Nanobody replacements against RNA polymerase subunit sigma-70

The target, sigma-70 from Bacteroidota (possibly a single domain): MYAMTKEEKQKRFTLFLKEHQGIIRKLCRGYSNNVEDFEDNVQEVHYQLWKSIDRFEERSSAGTWVYRLTLNVCLYNLSKRKKRVDYPMEGKVVTELADAKHEFFREDGPVRILYDSIALLKPIERTIIMLYLEKKEHAVIAEVVGLSVSNVGVKVNRIKKKLKEIVNERLAGNVE

The starting nanobody: EVQLVESGGGLVQAGGSLRLSCVASGITGDLEYVAWYRQPPGNERDWVATIDGDDANYADSVKGRFTVSRDNAKNTLYLQMNSLEPEDTATYYCWDWDREIWGQGTLVTVSS

The predicted pose of the binder on its target:
């Protein structure tokens, strides 16, 4: 096949982002501690997508490819941040939550509590449940996180129970 | 400080074998959820194999050729790679899901 023109590449990239930007930002939100990390992760994913979109084949696994790429960016940056000695700074969680809420969440209390509760899960649990909530089949989740399909099923059930407990504790603590 | 260090990479002819090691230092407890990923030149990291407890799981492209194993007494994860193909050329990384750390990588080059 002949190479795409710059205009064709830009159009394809724009359409691809329109289709997948929601989950990209959702995953980046789950692995970012502040607005700066969030925007850095999203921009790096966009860059890697731009670099790779010429080589991507349009198959039924397009969504899986996006999820893997996004996860790899987020986990790489997470690992790098854990190894660094940075200046201690006040968290900017409030600003990050406001931006992410505008993009991903309704402003009502129960939905906000759900996603805040997801942030308390272990990294693998967070990834599994975020993909599950995006209605991905267990087989797709398994391929993304590198587990057996049966193991994903067991973990989804355990994570849902754990998340219900966290949400219930938060509702009880917020005697509204 | 927790570190994962991969070793065992190198140049090998197609059809050959290599055994990679990933040694964890500075950890308490065992390696429970650990995986191998690889990054081909100019591409993103792809999942290769995972150990989760006693279960081993493999990407379709490596099933039957690669075997992941673990020695918790040595805090070491292994990847035995047989019947290597040029498409297996990549930098190989280990990843610990619980501790959220990557190793530094070891380069595997498979020549035709």
């Amino acid at each position: 096949m002949y190479a795409m023109t710059k205009e064709e590449k830009q159009k394809r990239f724009t359409l691809f982002l329109k289709e997948h930007q929601g989950i990209i930002r959702k995953l980046c939100r789950g692995y970012s501690n502040n607005v700066e990390d969030f925007e850095d992760n999203v921009q790096e994913v966009h860059y890697q997508l731009w670099k790779s979109i010429d080589r991507f084949e349009e198959r039924s696994s397009a969504g899986t490819w996006v999820y893997r790429l996004t996860l790899n960016v987020c986990l790489y940056n997470l690992s790098k941040r854990k190894k660094r000695v940075d200046y201690p700074m006040e968290g900017k969680v409030v600003t990050e939550l406001a931006d992410a809420k505008h993009e991903f969440f309704r402003e009502d209390g129960p939905v906000r509590i759900l996603y805040d509760s997801i942030a308390l899960l272990k990294p693998i649990e967070r990834t599994i449940i975020m993909l599950y909530l995006e209605k991905k089949e267990h087989a797709v989740i398994a391929e993304v996180v590198g587990l057996s399909v049966s193991n994903v099923g067991v973990k989804v059930n355990r994570i849902k129970k754990k998340l219900k407990e966290i949400v219930n504790e938060r509702l009880a603590g917020n005697v509204e | 400080e927790v570190q994962l260090v991969e070793s065992g990479g190198g140049l090998v002819q197609a059809g050959g074998s290599l055994r990679l090691s990933c040694v964890a230092s500075g950890i308490t407890g065992d390696l429970e959820y650990v995986a191998w990923y690889r990054q081909p030149p100019g591409n993103e990291r792809d999942w290769v194999a995972t150990i989760d407890g006693d279960d081993a799981n493999y990407a379709d492209s490596v099933k039957g050729r690669f075997t992941v194993s673990r020695d918790n007494a040595k805090n070491t994860l292994y990847l035995q790679m047989n019947s290597l193909e040029p498409e297996d050329t990549a930098t190989y990384y280990c990843w610990d899901w619980d501790r959220e750390i990557w190793g530094q990588g070891t380069l595997v080059t498979v020549s035709s």

The site is mostly helical. It includes the target's stretch from Trp65 to Lys82, a nonpolar patch at Pro123 and Ile124, and a loop from Gly146 to Ser148, followed by Asn151 and Lys155. Numbering is sequential along each chain and follows no antibody scheme. All structures and effects on binding described here are computed, and none is measured in a laboratory.

Each mutant is made from and compared with the working design, the best so far. Replacements are always in the nanobody.

1. In CDR2, Thr50 lies against the target's Gly146 and hydrogen-bonds to its backbone, while Trp97 in CDR3 covers the target's Leu71, Leu75, Pro123 and Ile124. Does Thr50→Asp/Trp97→Tyr compromise predicted binding? Yes, it does, and the mutant is set aside. The model cannot place it reliably on the target. A carboxylate may sit badly against the Gly146 backbone, but either replacement could be responsible.

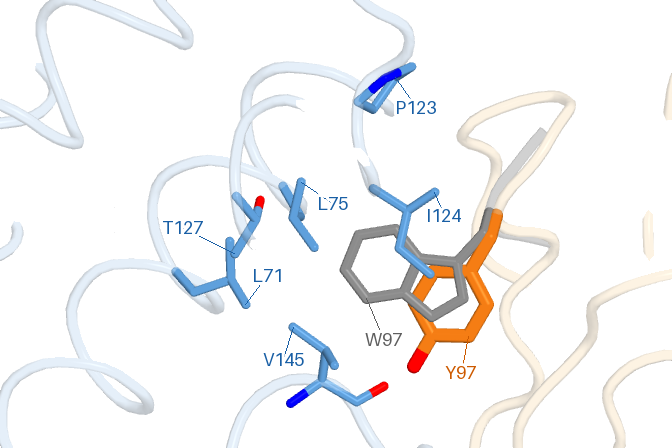
Trp97→Tyr laid onto the earlier pose near Leu71, Leu75, Pro123 and Ile124, with the old side chain gray, the new one orange and target residues blue. In every panel, a dashed line is a polar contact in that particular model; the description keeps to bonds found in a majority of the models.

2. Asp55 in CDR2 grazes the target's Asn151, and Trp95 in CDR3 rests on the target's Leu75. Is modelled binding preserved, improved or reduced following Asp55→Thr/Trp95→His? Reduced, so the starting design stays. No dependable pose emerges. The smaller, more polar histidine may cover Leu75 poorly, though the loss of Asp55 could matter too.

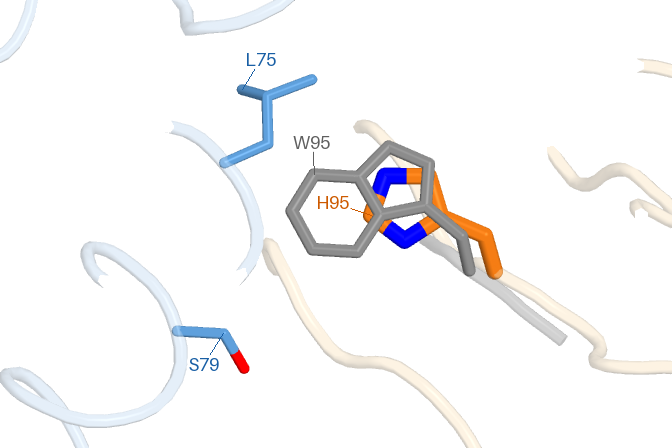
Trp95→His beside the target's Leu75 and Ser79.

3. Tyr33 in CDR1 only brushes the target's Lys155, and Thr50 has its hydrogen bond to the target's Gly146. Would Tyr33→Asn/Thr50→Ile tighten or loosen the predicted grip? Tighten it, and both replacements enter the working design. Asn33 finds no lasting partner, while Ile50 leans on Gly146 without the hydrogen bond. The framework residues Glu44, Asp46 and Trp47 gain contacts with the target's Leu69, Arg68 and Glu143 respectively, while Gly42 and Asn57 lose some of theirs. The nanobody seems to settle differently, and neither replacement can be credited alone.

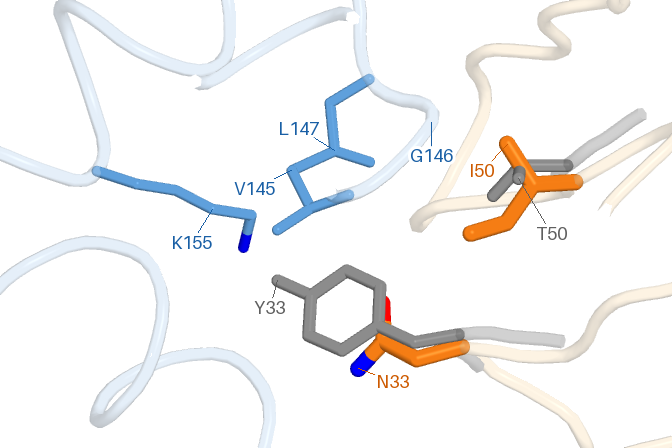
Tyr33→Asn/Thr50→Ile with the target's Val145, Gly146, Leu147 and Lys155.

4. Arg99 in CDR3 hydrogen-bonds through its backbone to the target's Lys82. Should you expect Arg99→Lys to boost binding? Yes, a boost is predicted, and Lys99 is carried forward. It keeps the positive charge and makes only glancing contact with Lys82, so the contacts do not explain the gain.

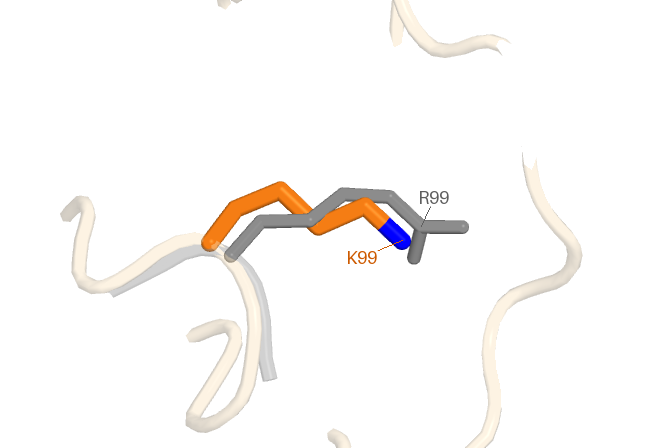
Arg99→Lys, with no target residue close enough to be drawn.

5. Ile101 in CDR3 just reaches the target's Ser79. Is the nanobody with Ile101→Leu predicted to bind more weakly or more strongly? Neither, and Ile101 stays. Leucine settles against the target's Lys83, but trading one nonpolar side chain for its isomer apparently matters little at this lightly engaged position.

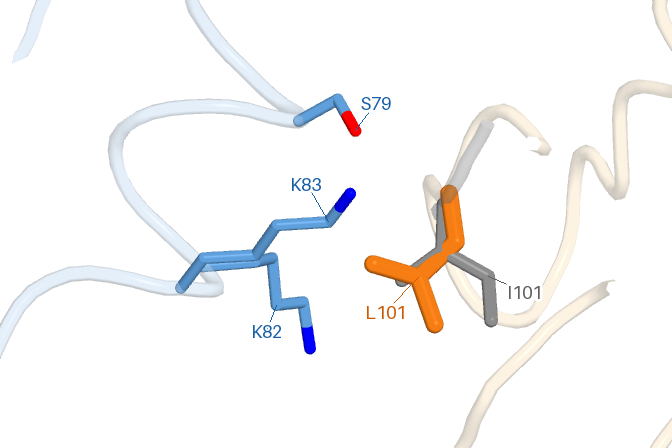
Ile101→Leu near the target's Ser79, Lys82 and Lys83.

6. Asn33 now skims the target's Ile124. Asp52 in CDR2 has three target partners: it lies against Leu147, hydrogen-bonds to Asn151 and forms a salt bridge with Lys155. Is binding compromised in the model by Asn33→Tyr/Asp52→Val? Yes, severely, and the mutant is dropped with no credible pose. Valine can make neither of the polar interactions. Since the starting design docks with Tyr33, suspicion falls mainly on Val52, although this pair cannot prove it.

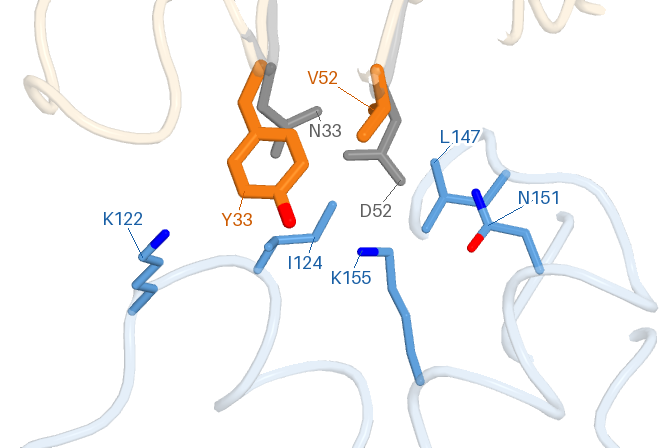
Asn33→Tyr/Asp52→Val laid onto the earlier pose near the target's Ile124, Leu147, Asn151 and Lys155.

7. Asp52 holds the target's Leu147, Asn151 and Lys155, with Asp55 at the fringe of Asn151. Does Asp52→Gly/Asp55→Ile preserve, improve or reduce computed binding? It reduces it sharply, and both aspartates stay. The model finds no convincing placement. Removing two carboxylates probably leaves Asn151 and Lys155 without partners, though the share of each replacement is unknown.

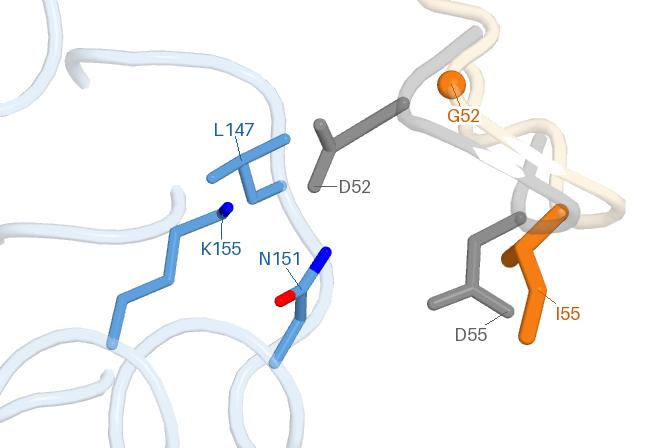
Asp52→Gly/Asp55→Ile laid onto the earlier pose beside the target's Leu147, Asn151 and Lys155.

8. Asn57 in CDR2 sits against the target's Gly146 and hydrogen-bonds to the backbone of both Gly146 and Leu147. Would Asn57→Ala tighten or loosen the modelled hold on the target? Loosen it greatly, so Asn57 is retained. The mutant has no reliable pose. An amide can pair with the exposed backbone of a loop and a methyl group cannot, which suggests that these hydrogen bonds help anchor CDR2.

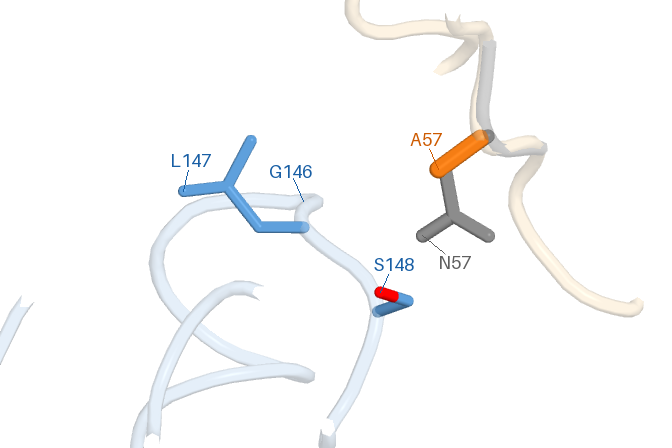
Asn57→Ala laid onto the earlier pose along the target's Gly146, Leu147 and Ser148.

9. Trp97 spreads its rings over the target's Leu71, Leu75, Pro123 and Ile124. Should you expect a boost in binding from Trp97→Asp? Yes, the prediction improves, and Asp97 joins the working design. It gives up both leucines, keeps Pro123 and Ile124, and adds a hydrogen bond to the Ile124 backbone. Ile124 lies near the start of a helix, where free backbone NH groups welcome a carboxylate, and this may outweigh the lost bulk. Other contacts shift too: Trp95 reaches the target's Pro123, Asp46 bonds to its Asn72, and Trp47 switches from its Glu143 backbone to that of Val144, while Glu100 and Trp102 each lose a contact.

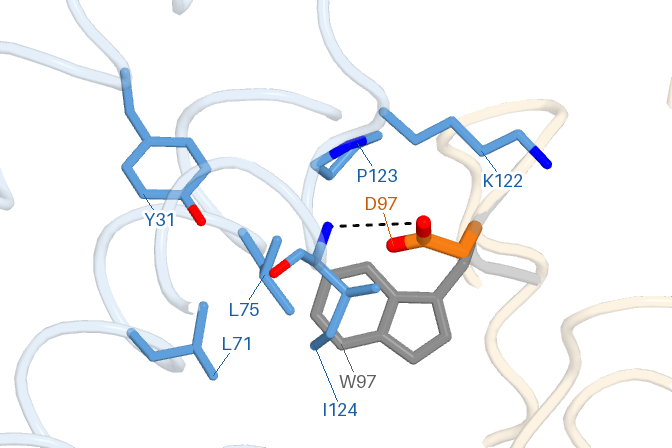
Trp97→Asp among the target's Leu71, Leu75, Lys122, Pro123 and Ile124.

10. Asp97 touches the target's Pro123 and Ile124 and bonds to the Ile124 backbone. Weaker or stronger in the model: the nanobody with Asp97→Glu? Neither, so Asp97 remains. Glutamate makes the same contacts, which suggests that the position has room for a carboxylate on a slightly longer arm.

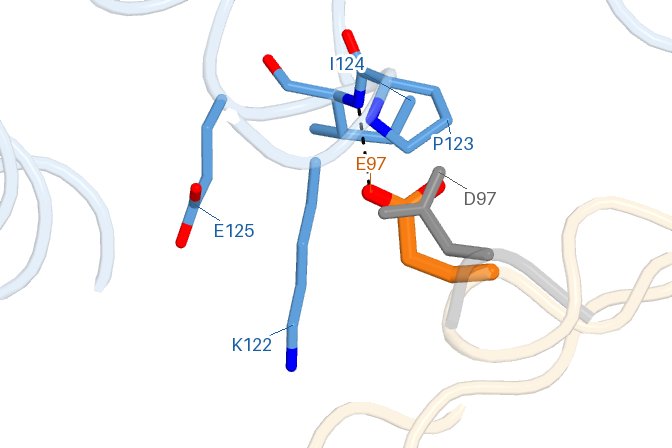
Asp97→Glu beside the target's Lys122, Pro123, Ile124 and Glu125.

11. Asn33 at this stage makes only faint contact with the target's Lys122. Does Asn33→Leu compromise predicted binding? It doesn't; it strengthens it, and Leu33 is adopted. The leucine nestles against the target's Leu147, a contact that Asp52 gives up. A nonpolar side chain is probably a better neighbor for Leu147 than a charged one.

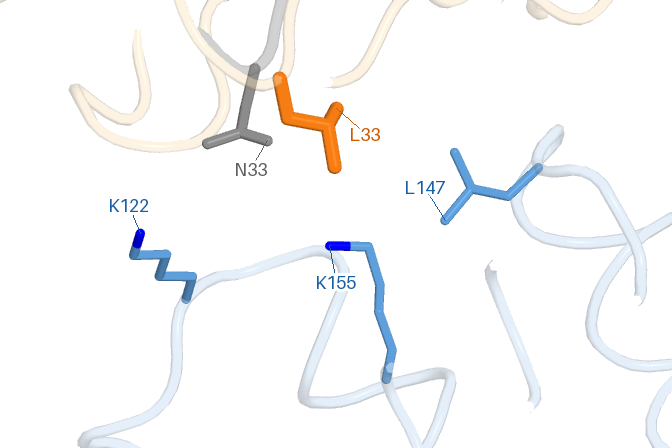
Asn33→Leu with the target's Lys122, Leu147 and Lys155.

12. Glu32 in CDR1 is at the edge of contact with the target's Lys122. Is computed binding preserved, improved or reduced after Glu32→Asn? Preserved, and the working design keeps Glu32. Asparagine has no persistent contact with the target, so the charge here seems to contribute little despite the nearby lysine.

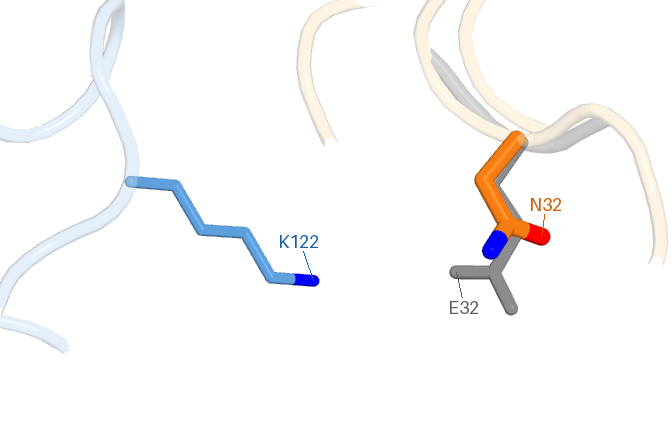
Glu32→Asn near the target's Lys122.

13. Glu100 in CDR3 forms a salt bridge with the target's Lys82 and lies against its Pro123. Would Glu100→Lys tighten or loosen the predicted grip? Loosen it drastically, and the mutant is discarded. The model no longer settles on a pose. Reversing the charge removes the salt bridge and probably brings repulsion from Lys82, with the target's Lys122 and Arg126 also nearby.

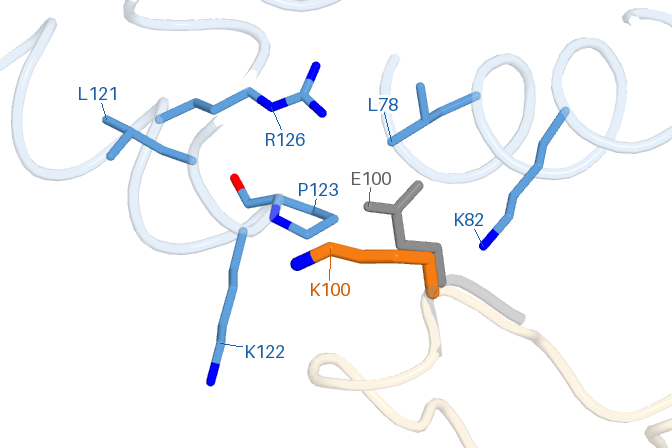
Glu100→Lys laid onto the earlier pose among the target's Lys82, Lys122, Pro123 and Arg126.

14. Asp55 now hydrogen-bonds to the target's Ser148 and Asn151, while Glu100 still pairs with its Lys82 and touches Pro123. Should you expect Asp55→Thr/Glu100→His to boost binding? No, expect a steep decline, and neither replacement is kept. No trustworthy complex is predicted. Histidine cannot supply the negative charge for Lys82, and threonine may not reach both partners of Asp55, so either or both could be at fault.

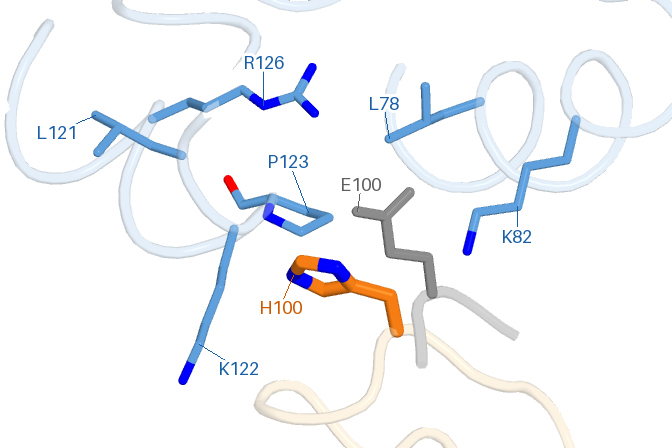
Glu100→His among the target's Leu78, Lys82, Pro123 and Arg126.

15. Asp52 hydrogen-bonds to the target's Asn151 and forms a salt bridge with its Lys155. Weaker or stronger, as predicted: the nanobody with Asp52→Asn? Much weaker, so Asp52 stays. The model cannot dock this mutant with any certainty. Asparagine has nearly the same shape and can still hydrogen-bond, so the negative charge is probably what counts, in keeping with the valine and glycine mutants.

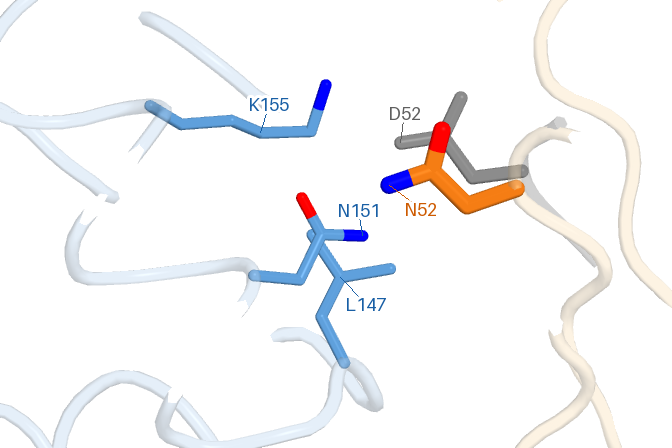
Asp52→Asn laid onto the earlier pose beside the target's Leu147, Asn151 and Lys155.

The best design overall is mutant 11, which differs from the start by Tyr33→Leu/Thr50→Ile/Trp97→Asp/Arg99→Lys. It is predicted to bind far better than the starting nanobody, and its interface is modelled with confidence.

Its sequence: EVQLVESGGGLVQAGGSLRLSCVASGITGDLELVAWYRQPPGNERDWVAIIDGDDANYADSVKGRFTVSRDNAKNTLYLQMNSLEPEDTATYYCWDDDKEIWGQGTLVTVSS

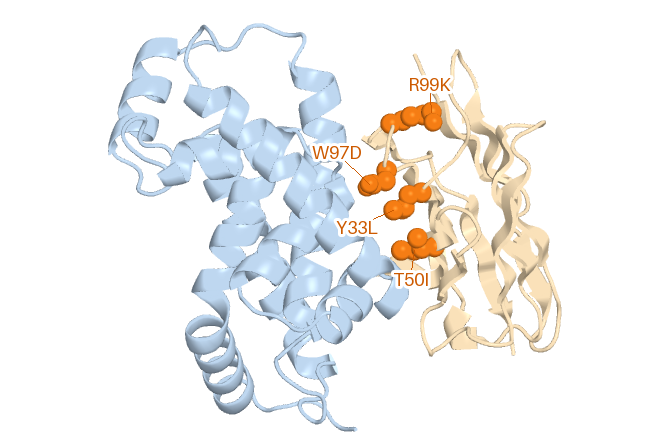
The whole final complex, with the target pale blue, the nanobody pale orange and side chains that differ from the start as orange spheres.

For this target, the predictions favor well-placed acidic side chains: Asp52 facing the target's Lys155 and Asn151, Glu100 facing its Lys82, and Asp or Glu at 97 for its Ile124 backbone. Along the target's Gly146 and Leu147, they favor Asn57 for backbone hydrogen bonding and Leu33 for nonpolar contact, with Ile50 alongside, although Ile50 is never tested alone. Lysine is preferred to arginine at 99 for no evident reason, and positions 32 and 101 tolerate the replacements tried.

Other contacts support the final model without being tested singly. Trp95 and Trp102 cover the target's Leu75, Asp55 bonds to its Ser148 and Asn151, Asp98 pairs with its Lys122, and framework residues 43 to 47 engage target residues including Arg55, Arg68 and Asn72. The predictions argue most strongly against neutralizing Asp52, reversing the charge of Glu100 and removing the amide of Asn57.